# A nanobody against a DUF1905 protein from Modestobacter

A phenylalanine projects from a loop of the target, a DUF1905 domain-containing protein from an unclassified Modestobacter. Beside it lie strands bearing methionine and tryptophan, bordered by loops carrying charged residues. A nanobody was mutated against this site in steps, each compared with the reference, the best design up to that point. All structures and outcomes came from computation, and none from an assay.

Target sequence, possibly one domain of the protein: MTTTSQPVDAAFSCVIAKDGAFPTYLELPGSAEVLGTRRAVRVAGTLDGHPFAATLMPSGRGPHWLPLKKALCAQIGKSEAGAPVQVHLAERAG

Starting nanobody and first reference: DVQLQASGGGSVQAGGSLRLSCVASQNIDESDTMGWYRQVPGSQRERVALIFLDLLLYAGSVEGRFTISRDNAKNSIYLQMNNLKPEDSAVYYCRANGEYAYWGQGTQVTVSS

Predicted complex (target, then binder):
């Protein structure tokens, strides 16, 4: 169990993905290398400058997925597949 | 390494139900992404349902009809498939994604009209 956060300064240029009928999500290219793991990681930072915190989801291929729940899509004003989203990770747990 | 063993496939008429099981040979981290995929001949495997922590994700074609669940004590995940349709016929595979990814053997589901 993680009890402390660590600083991270990582940026990802993502597009909103929708894979068939699955919910919208972001794939973070290179995130496994940046975070040093393919396992789930709790992170905090910004999406298009809006604060967020979430647990990144293992994809099985290295890049993590960030599911975009309805409230988060509303915060950033975007929900369409293909829409660009700038991700900045400021902190990570673990 | 972790081995995944899927079972519970079979033949059923449209409108019927089946329950698939996937048992891991060793403990799977609760923060791994576990799920079910399916494949018809000539197509790529498609995601059907995923479970990650408390998040359940479904393909729209199965939402409301299929339910994924996890029993950590038995190191297993399940797929309850209700109101089956002929287009659900496929080989179903379970998968675990963590530091490494593992596939189970396929189990055939055949739904007849």
């Amino acid at each position: 169990m993680t009890t402390t956060s660590q600083p991270v300064d990582a940026a990802f240029s993502c597009v909103i993905a929708k894979d068939g009928a699955f919910p919208t999500y972001l794939e973070l290219p290179g995130s496994a290398e940046v975070l040093g793991t393919r396992r789930a990681v709790r992170v905090a930072g910004t999406l298009d400058g809006h604060p967020f915190a979430a647990t990144l989801m293992p994809s099985g291929r290295g890049p993590h997925w960030l599911p975009l729940k309805k409230a988060l899509c509303a915060q950033i004003g975007k929900s369409e597949a293909g829409a660009p989203v700038q991700v900045h990770l400021a902190e990570r747990a673990g | 390494d972790v081995q995944l063993q899927a079972s519970g496939g079979g033949s059923v008429q449209a409108g019927g139900s089946l329950r698939l099981s996937c048992v891991a040979s060793q403990n799977i981290d609760e923060s791994d992404t576990m799920g079910w995929y399916r494949q018809v001949p000539g197509s790529q495997r498609e995601r059907v349902a995923l479970i990650f922590l408390d998040l359940l994700l479904y393909a729209g074609s199965v939402e409301g009809r299929f339910t994924i669940s996890r029993d950590n004590a038995k190191n297993s995940i399940y797929l309850q498939m209700n109101n089956l349709k002929p287009e659900d016929s496929a080989v179903y595979y379970c998968r675990a994604n963590g530091e490494y990814a593992y596939w189970g053997q396929g189990t055939q589901v055949t739904v007849s009209s």

Numbering runs sequentially along each chain, without an antibody scheme. Mutated residues always belong to the nanobody.

## CDR2 and CDR3 across the site

Step 1 put proline in place of Leu55, which lay against target Pro67, and tryptophan in place of Ala101, which rested on target Gly60. The variant ranked far lower, with no reliable bound structure. Proline may have distorted CDR2, or tryptophan may have lacked room.

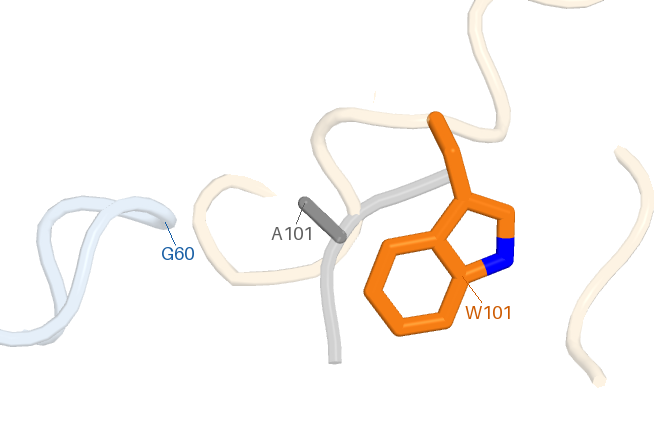
Tryptophan in place of Ala101 near target Gly60, laid onto the reference pose, with the old side chain gray, the new one orange and target residues blue. Only one of the repeated predictions is pictured each time, with dashes for its possible hydrogen bonds; the discussion ignores those that don't recur across predictions.

Step 2 tried phenylalanine in place of Leu57, which contacted target Phe22, Pro23 and Met57, and asparagine in place of Gly98, which grazed target Arg38, Arg39 and Pro58. The rank fell steeply. No dependable pose emerged, so contacts could not explain the fall.

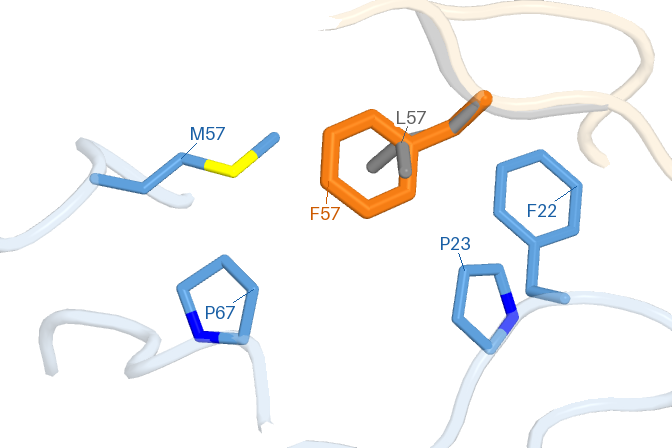
Phenylalanine in place of Leu57, laid onto the reference pose, with target Phe22, Pro23, Met57 and Pro67.

Step 3 introduced proline in place of Ser31, at the fringe of target Ala40 and Pro58, and tyrosine in place of Asn97, which lay along target Pro58 to Gly60 and hydrogen-bonded to the Ser59 backbone. This design also ranked far lower and could not be placed with confidence. A stiffened CDR1 or an oversized ring at 97 could have been responsible.

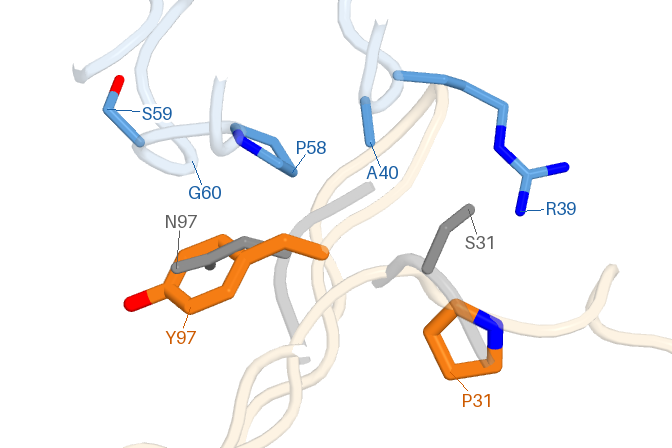
Tyrosine in place of Asn97 and proline in place of Ser31, with target Arg39, Ala40 and Pro58 to Gly60.

Step 4 combined methionine in place of Leu57, glutamate in place of Gly98 and threonine in place of Ala101. The old residues had met the target's Phe22 patch, arginine loop and Gly60, respectively. The combination came out far below the reference. Its pose was uncertain, and no single cause could be identified.

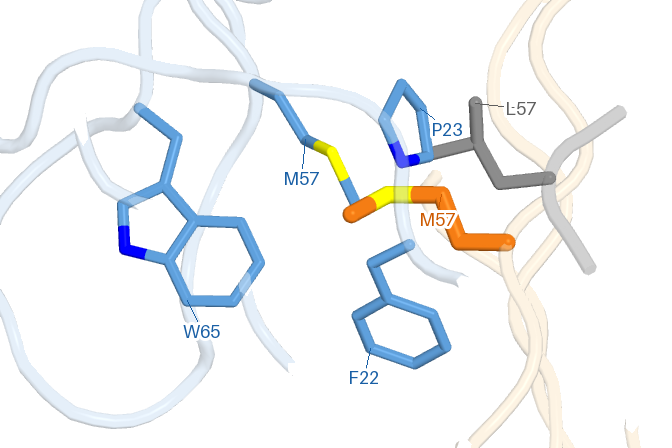
Methionine in place of Leu57, with target Phe22, Pro23, Met57 and Trp65.

Step 5 placed tyrosine in place of Phe52, whose ring spanned target Ala40 and Thr55 to Pro58. It added glutamate in place of Leu57, beside target Phe22, and valine in place of Ala101, beside target Gly60. The variant ranked far lower, lacking a credible pose. Burying a hydroxyl or carboxylate on this largely nonpolar surface was probably costly.

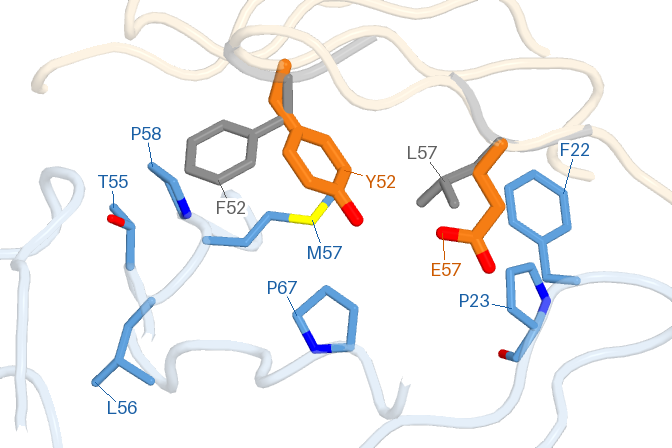
Tyrosine in place of Phe52 and glutamate in place of Leu57, laid onto the reference pose, with target Phe22, Pro23, Thr55 to Pro58 and Pro67.

## CDR1 and the target's arginine loop

Step 6 brought phenylalanine in place of the peripheral Ser31, valine in place of Thr33 and tyrosine in place of Leu50. Thr33 had touched target Met57 and hydrogen-bonded to the Pro58 backbone, while Leu50 had leaned on target Phe22. The design ranked lower. Val33 touched Met57 and Pro58 but had no hydroxyl for the bond, Tyr50 met Met57 instead of Phe22, and Phe31 only brushed target Arg39. New CDR1 hydrogen bonds to target Arg39 and Ala40 apparently did not offset these changes and the loss of nanobody Asp29's salt bridge.

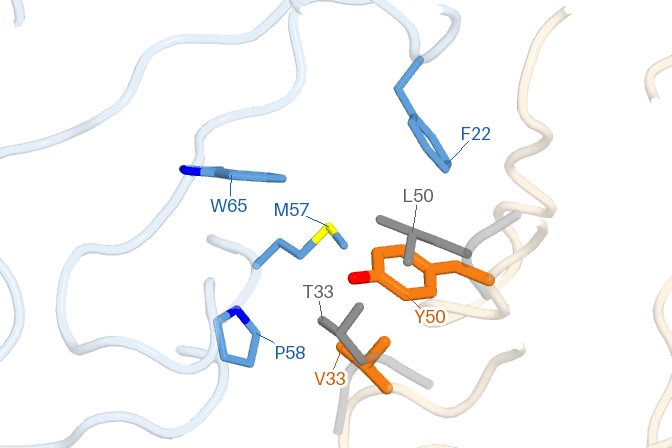
Valine in place of Thr33 and tyrosine in place of Leu50, with target Phe22, Met57, Pro58 and Trp65.

Step 7 used threonine in place of Ser31, glutamate in place of Asp32 and aspartate in place of Tyr100. Of the old residues, only Asp32 had a firm contact, a salt bridge with target Arg39. The variant ranked higher and became the reference. Thr31 stayed peripheral, and CDR1 lost both of its salt bridges to Arg39. However, Asp100 paired with target Arg38, and nanobody Glu99 gained a backbone hydrogen bond to that arginine. An acid in CDR3 plausibly suited this basic edge, although its contribution was not isolated.

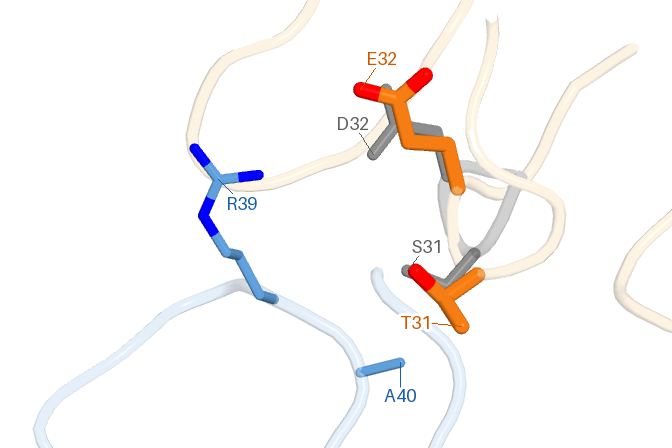
Threonine in place of Ser31 and glutamate in place of Asp32, with target Arg39 and Ala40.

Step 8 tested valine in place of Thr31, isoleucine in place of Phe52 and phenylalanine in place of Thr33. The first had barely reached the target, whereas the other two had met target Met57 and Pro58. A far lower rank followed, and the model found no convincing pose. Removing both a backbone hydrogen bond and a broad ring contact may have undermined the center of the interface.

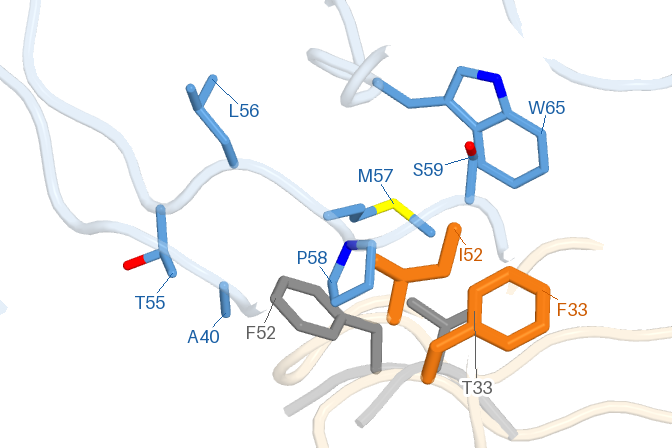
Isoleucine in place of Phe52 and phenylalanine in place of Thr33, laid onto the reference pose, with target Ala40, Thr55 to Ser59 and Trp65.

## CDR3 and the loop around target Gly60

Step 9 set methionine in place of Leu55, against target Pro67, and tyrosine in place of Gly98, which had only grazed the target. The pair ranked lower. Met55 kept Pro67 and reached target Lys69, though it could not complement that charge. Tyr98 made only glancing contacts, and nanobody Arg95 gained a hydrogen bond to the target Ser59 backbone. These contacts did not account for the decline.

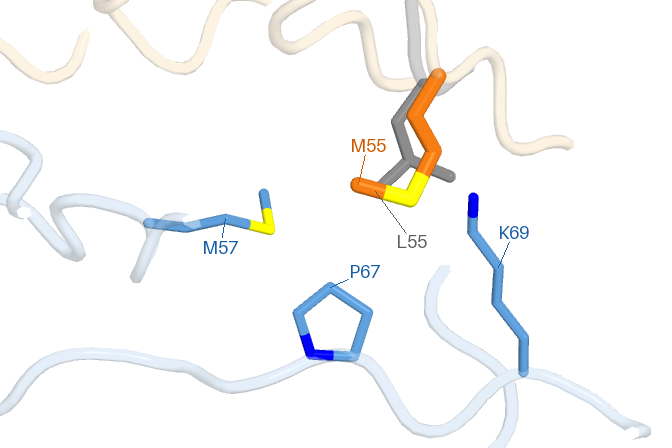
Methionine in place of Leu55, with target Met57, Pro67 and Lys69.

Step 10 put aspartate in place of both Asn97, bonded to the target Ser59 backbone, and Glu99, bonded to target Thr37 and Arg38. Conservative as these mutations looked, the variant ranked far lower. Asp97 lost the Ser59 bond and the Pro58 contact. The shorter Asp99 formed a salt bridge with target Arg39 but lost Thr37 and one bond to Arg38. The new ion pair probably could not repay the missing hydrogen bonds and a charge pressed against an uncharged loop.

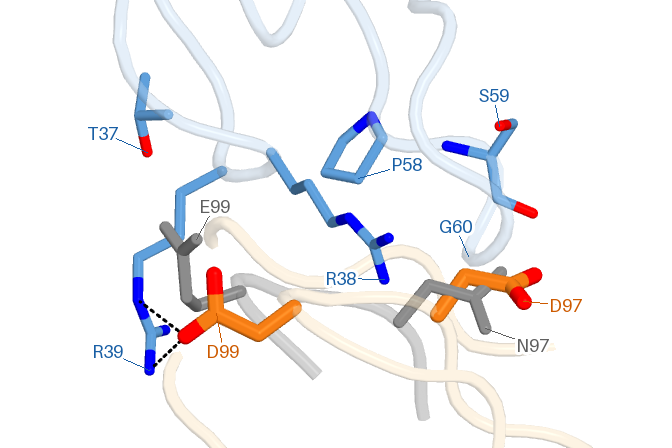
Aspartate in place of Glu99 and Asn97, with target Thr37 to Arg39 and Pro58 to Gly60.

Step 11 introduced leucine in place of both Ala59, which by then just brushed target Ala21, and Asn97, on the target's Ser59 loop. This design ranked higher and was carried forward. Leu59 packed against target Ala21 and Phe22, while Leu97 gave up the hydrogen bond but reached target Trp65. Nanobody Gly98 now bonded to target Gly60, backbone to backbone, and Asp100 paired with target Arg61, though Glu99 lost two hydrogen bonds. Better nonpolar packing and a reseated CDR3 were the likely benefits.

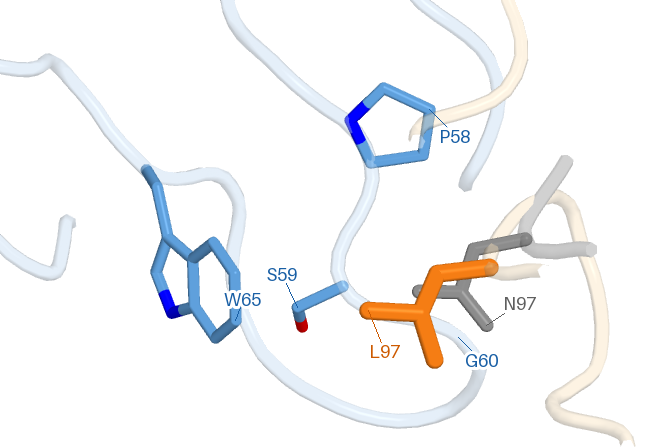
Leucine in place of Asn97, with target Pro58, Ser59, Gly60 and Trp65.

Step 12 tried tyrosine in place of Leu57, glutamate in place of Leu97 and arginine in place of Glu99. The leucines had covered target Phe22 and Trp65, respectively, and Glu99 had paired with target Arg39. The variant dropped far below the reference, with no trustworthy pose. Arg99 presumably faced repulsion from the target's arginines, and Glu97 put a charge where nonpolar packing had been.

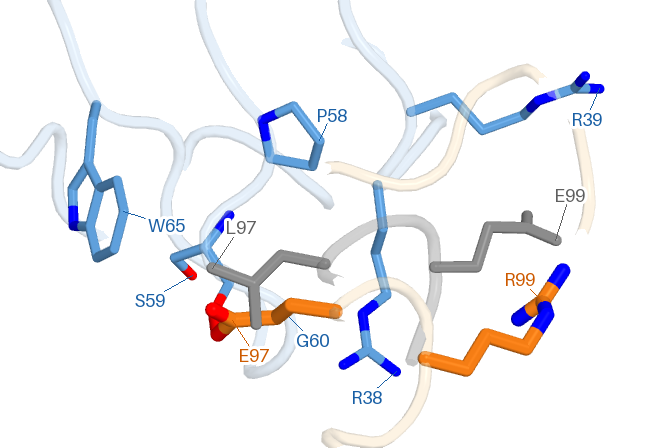
Glutamate in place of Leu97 and arginine in place of Glu99, with target Arg38, Arg39, Pro58 to Gly60 and Trp65.

Step 13 paired leucine in place of Tyr58, which skimmed target Phe22 and Pro23, with valine in place of Gly98, the backbone partner of target Gly60. It ranked far lower. Leu58 stayed marginal, but Val98 lost the bond, and nanobody Glu99 traded its backbone bond to target Arg38 for a salt bridge. Valine, branched close to the main chain, may have disfavored the required loop shape.

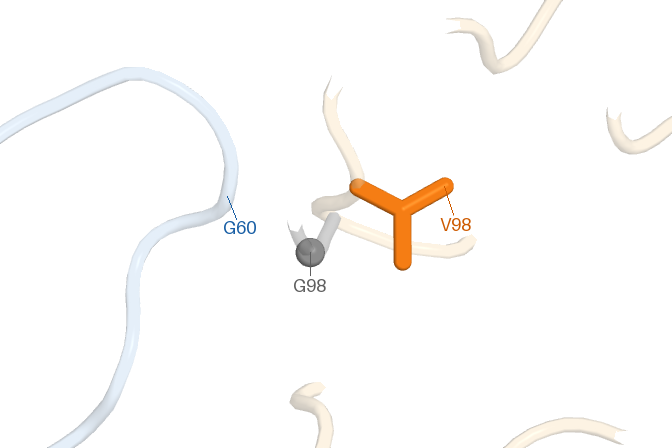
Valine in place of Gly98 near target Gly60, with the old binder laid onto the new pose.

Step 14 placed aspartate in place of Leu50, on target Phe22, and tyrosine in place of Leu97, on target Ser59, Gly60 and Trp65. The result ranked far lower. The nanobody shifted, Asp50 left Phe22, and Tyr97 missed Trp65. Its framework Arg47 lost a salt bridge with target Asp19 and approached the like-charged target Arg61. Losing contact with both aromatic residues probably helped unseat it.

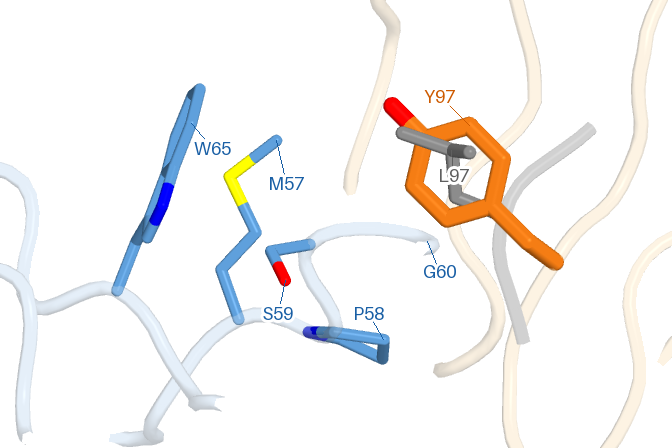
Tyrosine in place of Leu97, with target Met57 to Gly60 and Trp65.

## CDR2 and the surface around target Phe22 and Met57

Step 15 combined isoleucine in place of Phe52, valine in place of Leu53 and asparagine in place of Asp100. The first two had covered the target's Thr55 strand, and Asp100 had paired with target Arg61. The rank was far lower and the pose unresolved. Smaller side chains on the strand and a neutralized salt bridge were both plausible causes.

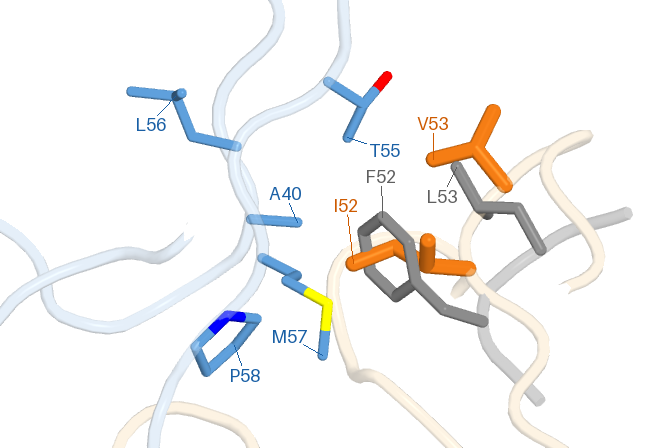
Isoleucine in place of Phe52 and valine in place of Leu53, with target Ala40 and Thr55 to Pro58.

Step 16 brought aspartate in place of Leu55, phenylalanine in place of Leu57 and asparagine in place of Gly98. These had contacted target Pro67, the Phe22 patch and the Gly60 backbone, respectively. The variant ranked higher and became the reference. Asp55 formed a salt bridge with target Lys69, Phe57 spanned target Ala21, Phe22, Met57 and Pro67, and Asn98 kept the backbone bond. Nanobody Arg47 gained hydrogen bonds to the target's Asp19 and Ala21 backbone, while Leu59 left Ala21 and Phe22. Phe57 and Asn98 had ranked far lower together in step 2, so their value apparently depended on Asp55, the intervening mutations, or both.

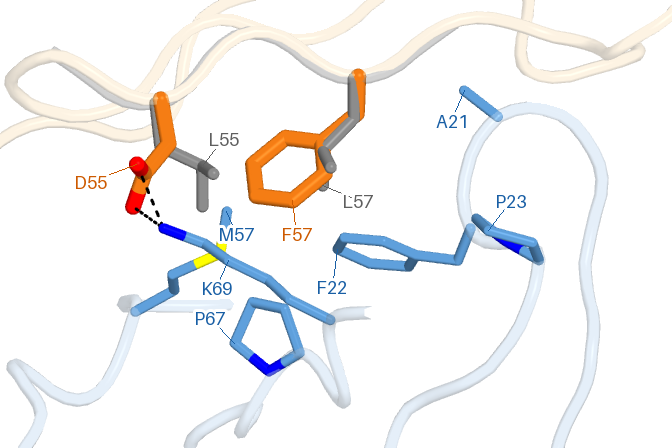
Phenylalanine in place of Leu57 and aspartate in place of Leu55, with target Ala21 to Pro23, Met57, Pro67 and Lys69.

Step 17 tested tyrosine in place of Phe52, threonine in place of Phe57 and serine in place of Asn98. Both rings had touched target Met57, and Asn98 had bonded to target Gly60. The design ranked far lower and gave no reliable complex. Adding polarity at both ring positions, and shrinking one, likely disrupted the nonpolar core.

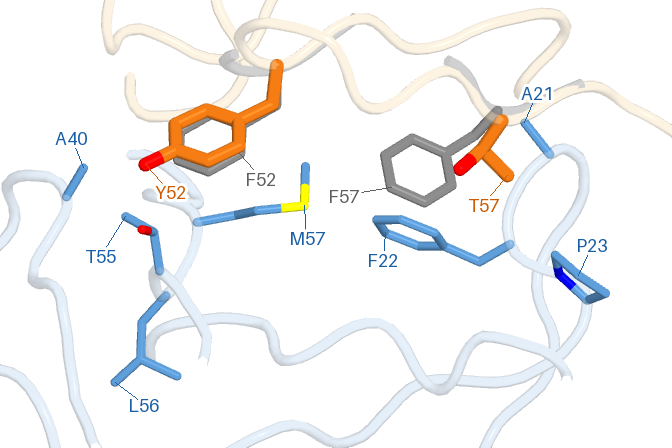
Tyrosine in place of Phe52 and threonine in place of Phe57, laid onto the reference pose, with target Ala21 to Pro23, Ala40 and Thr55 to Met57.

Step 18 used valine in place of Leu50, on target Phe22, and glycine in place of Ala101, now scarcely touching target Gly60. These small deletions of side-chain carbon ranked far lower. Val50 still met Phe22, but Gly101 made no stable contact, nanobody Phe57 lost target Met57, and Arg47 lost its two new hydrogen bonds. The original residues may have supported their neighbors' positions.

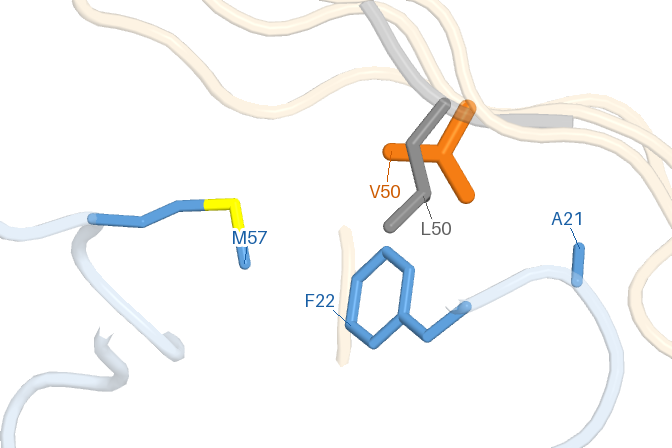
Valine in place of Leu50, with target Ala21, Phe22 and Met57.

## The interface as a whole

The best design came from step 16. It ranked far higher than the start and had a confidently predicted interface, carrying Thr31, Glu32, Asp55, Phe57, Leu59, Leu97, Asn98 and Asp100.

Its sequence: DVQLQASGGGSVQAGGSLRLSCVASQNIDETETMGWYRQVPGSQRERVALIFLDDLFYLGSVEGRFTISRDNAKNSIYLQMNNLKPEDSAVYYCRALNEDAYWGQGTQVTVSS

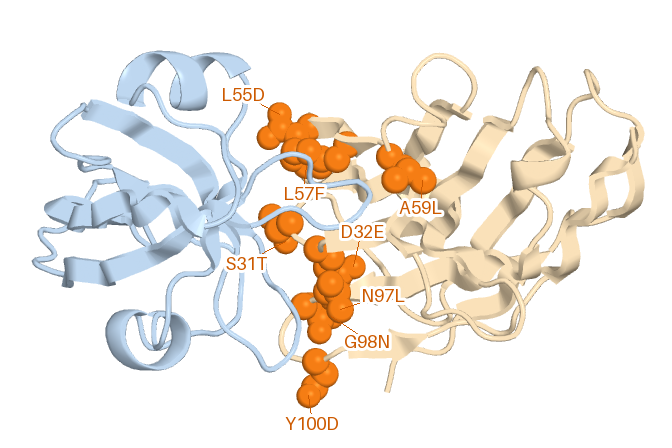
The final complex, with the target pale blue, the nanobody pale orange and side chains that differ from the start as orange spheres.

Because mutations always came in groups, preferences at single positions remained inferences. The predictions favored a nonpolar center: nanobody Phe52 and Leu53 on the target's Thr55 strand, Leu50 and Phe57 against target Phe22, and Leu97 reaching target Trp65. Hydrogen bonds to the target backbone framed it, from Thr33 to Pro58, Arg47 to Asp19 and Ala21, and the main chain of residue 98 to Gly60. At the rim they favored complementary charges, with Arg47 facing target Asp19, Asp55 facing Lys69, Asp100 facing Arg61 and Glu99 lying along Arg38 and Arg39.

The predictions disfavored variants that replaced Phe52, Leu50, Thr33 or Ala101, put an acid or tyrosine at 97, or shortened Glu99 or reversed its charge. They favored a binder that covered the target's nonpolar center closely and kept its charges at the edge, next to opposite ones.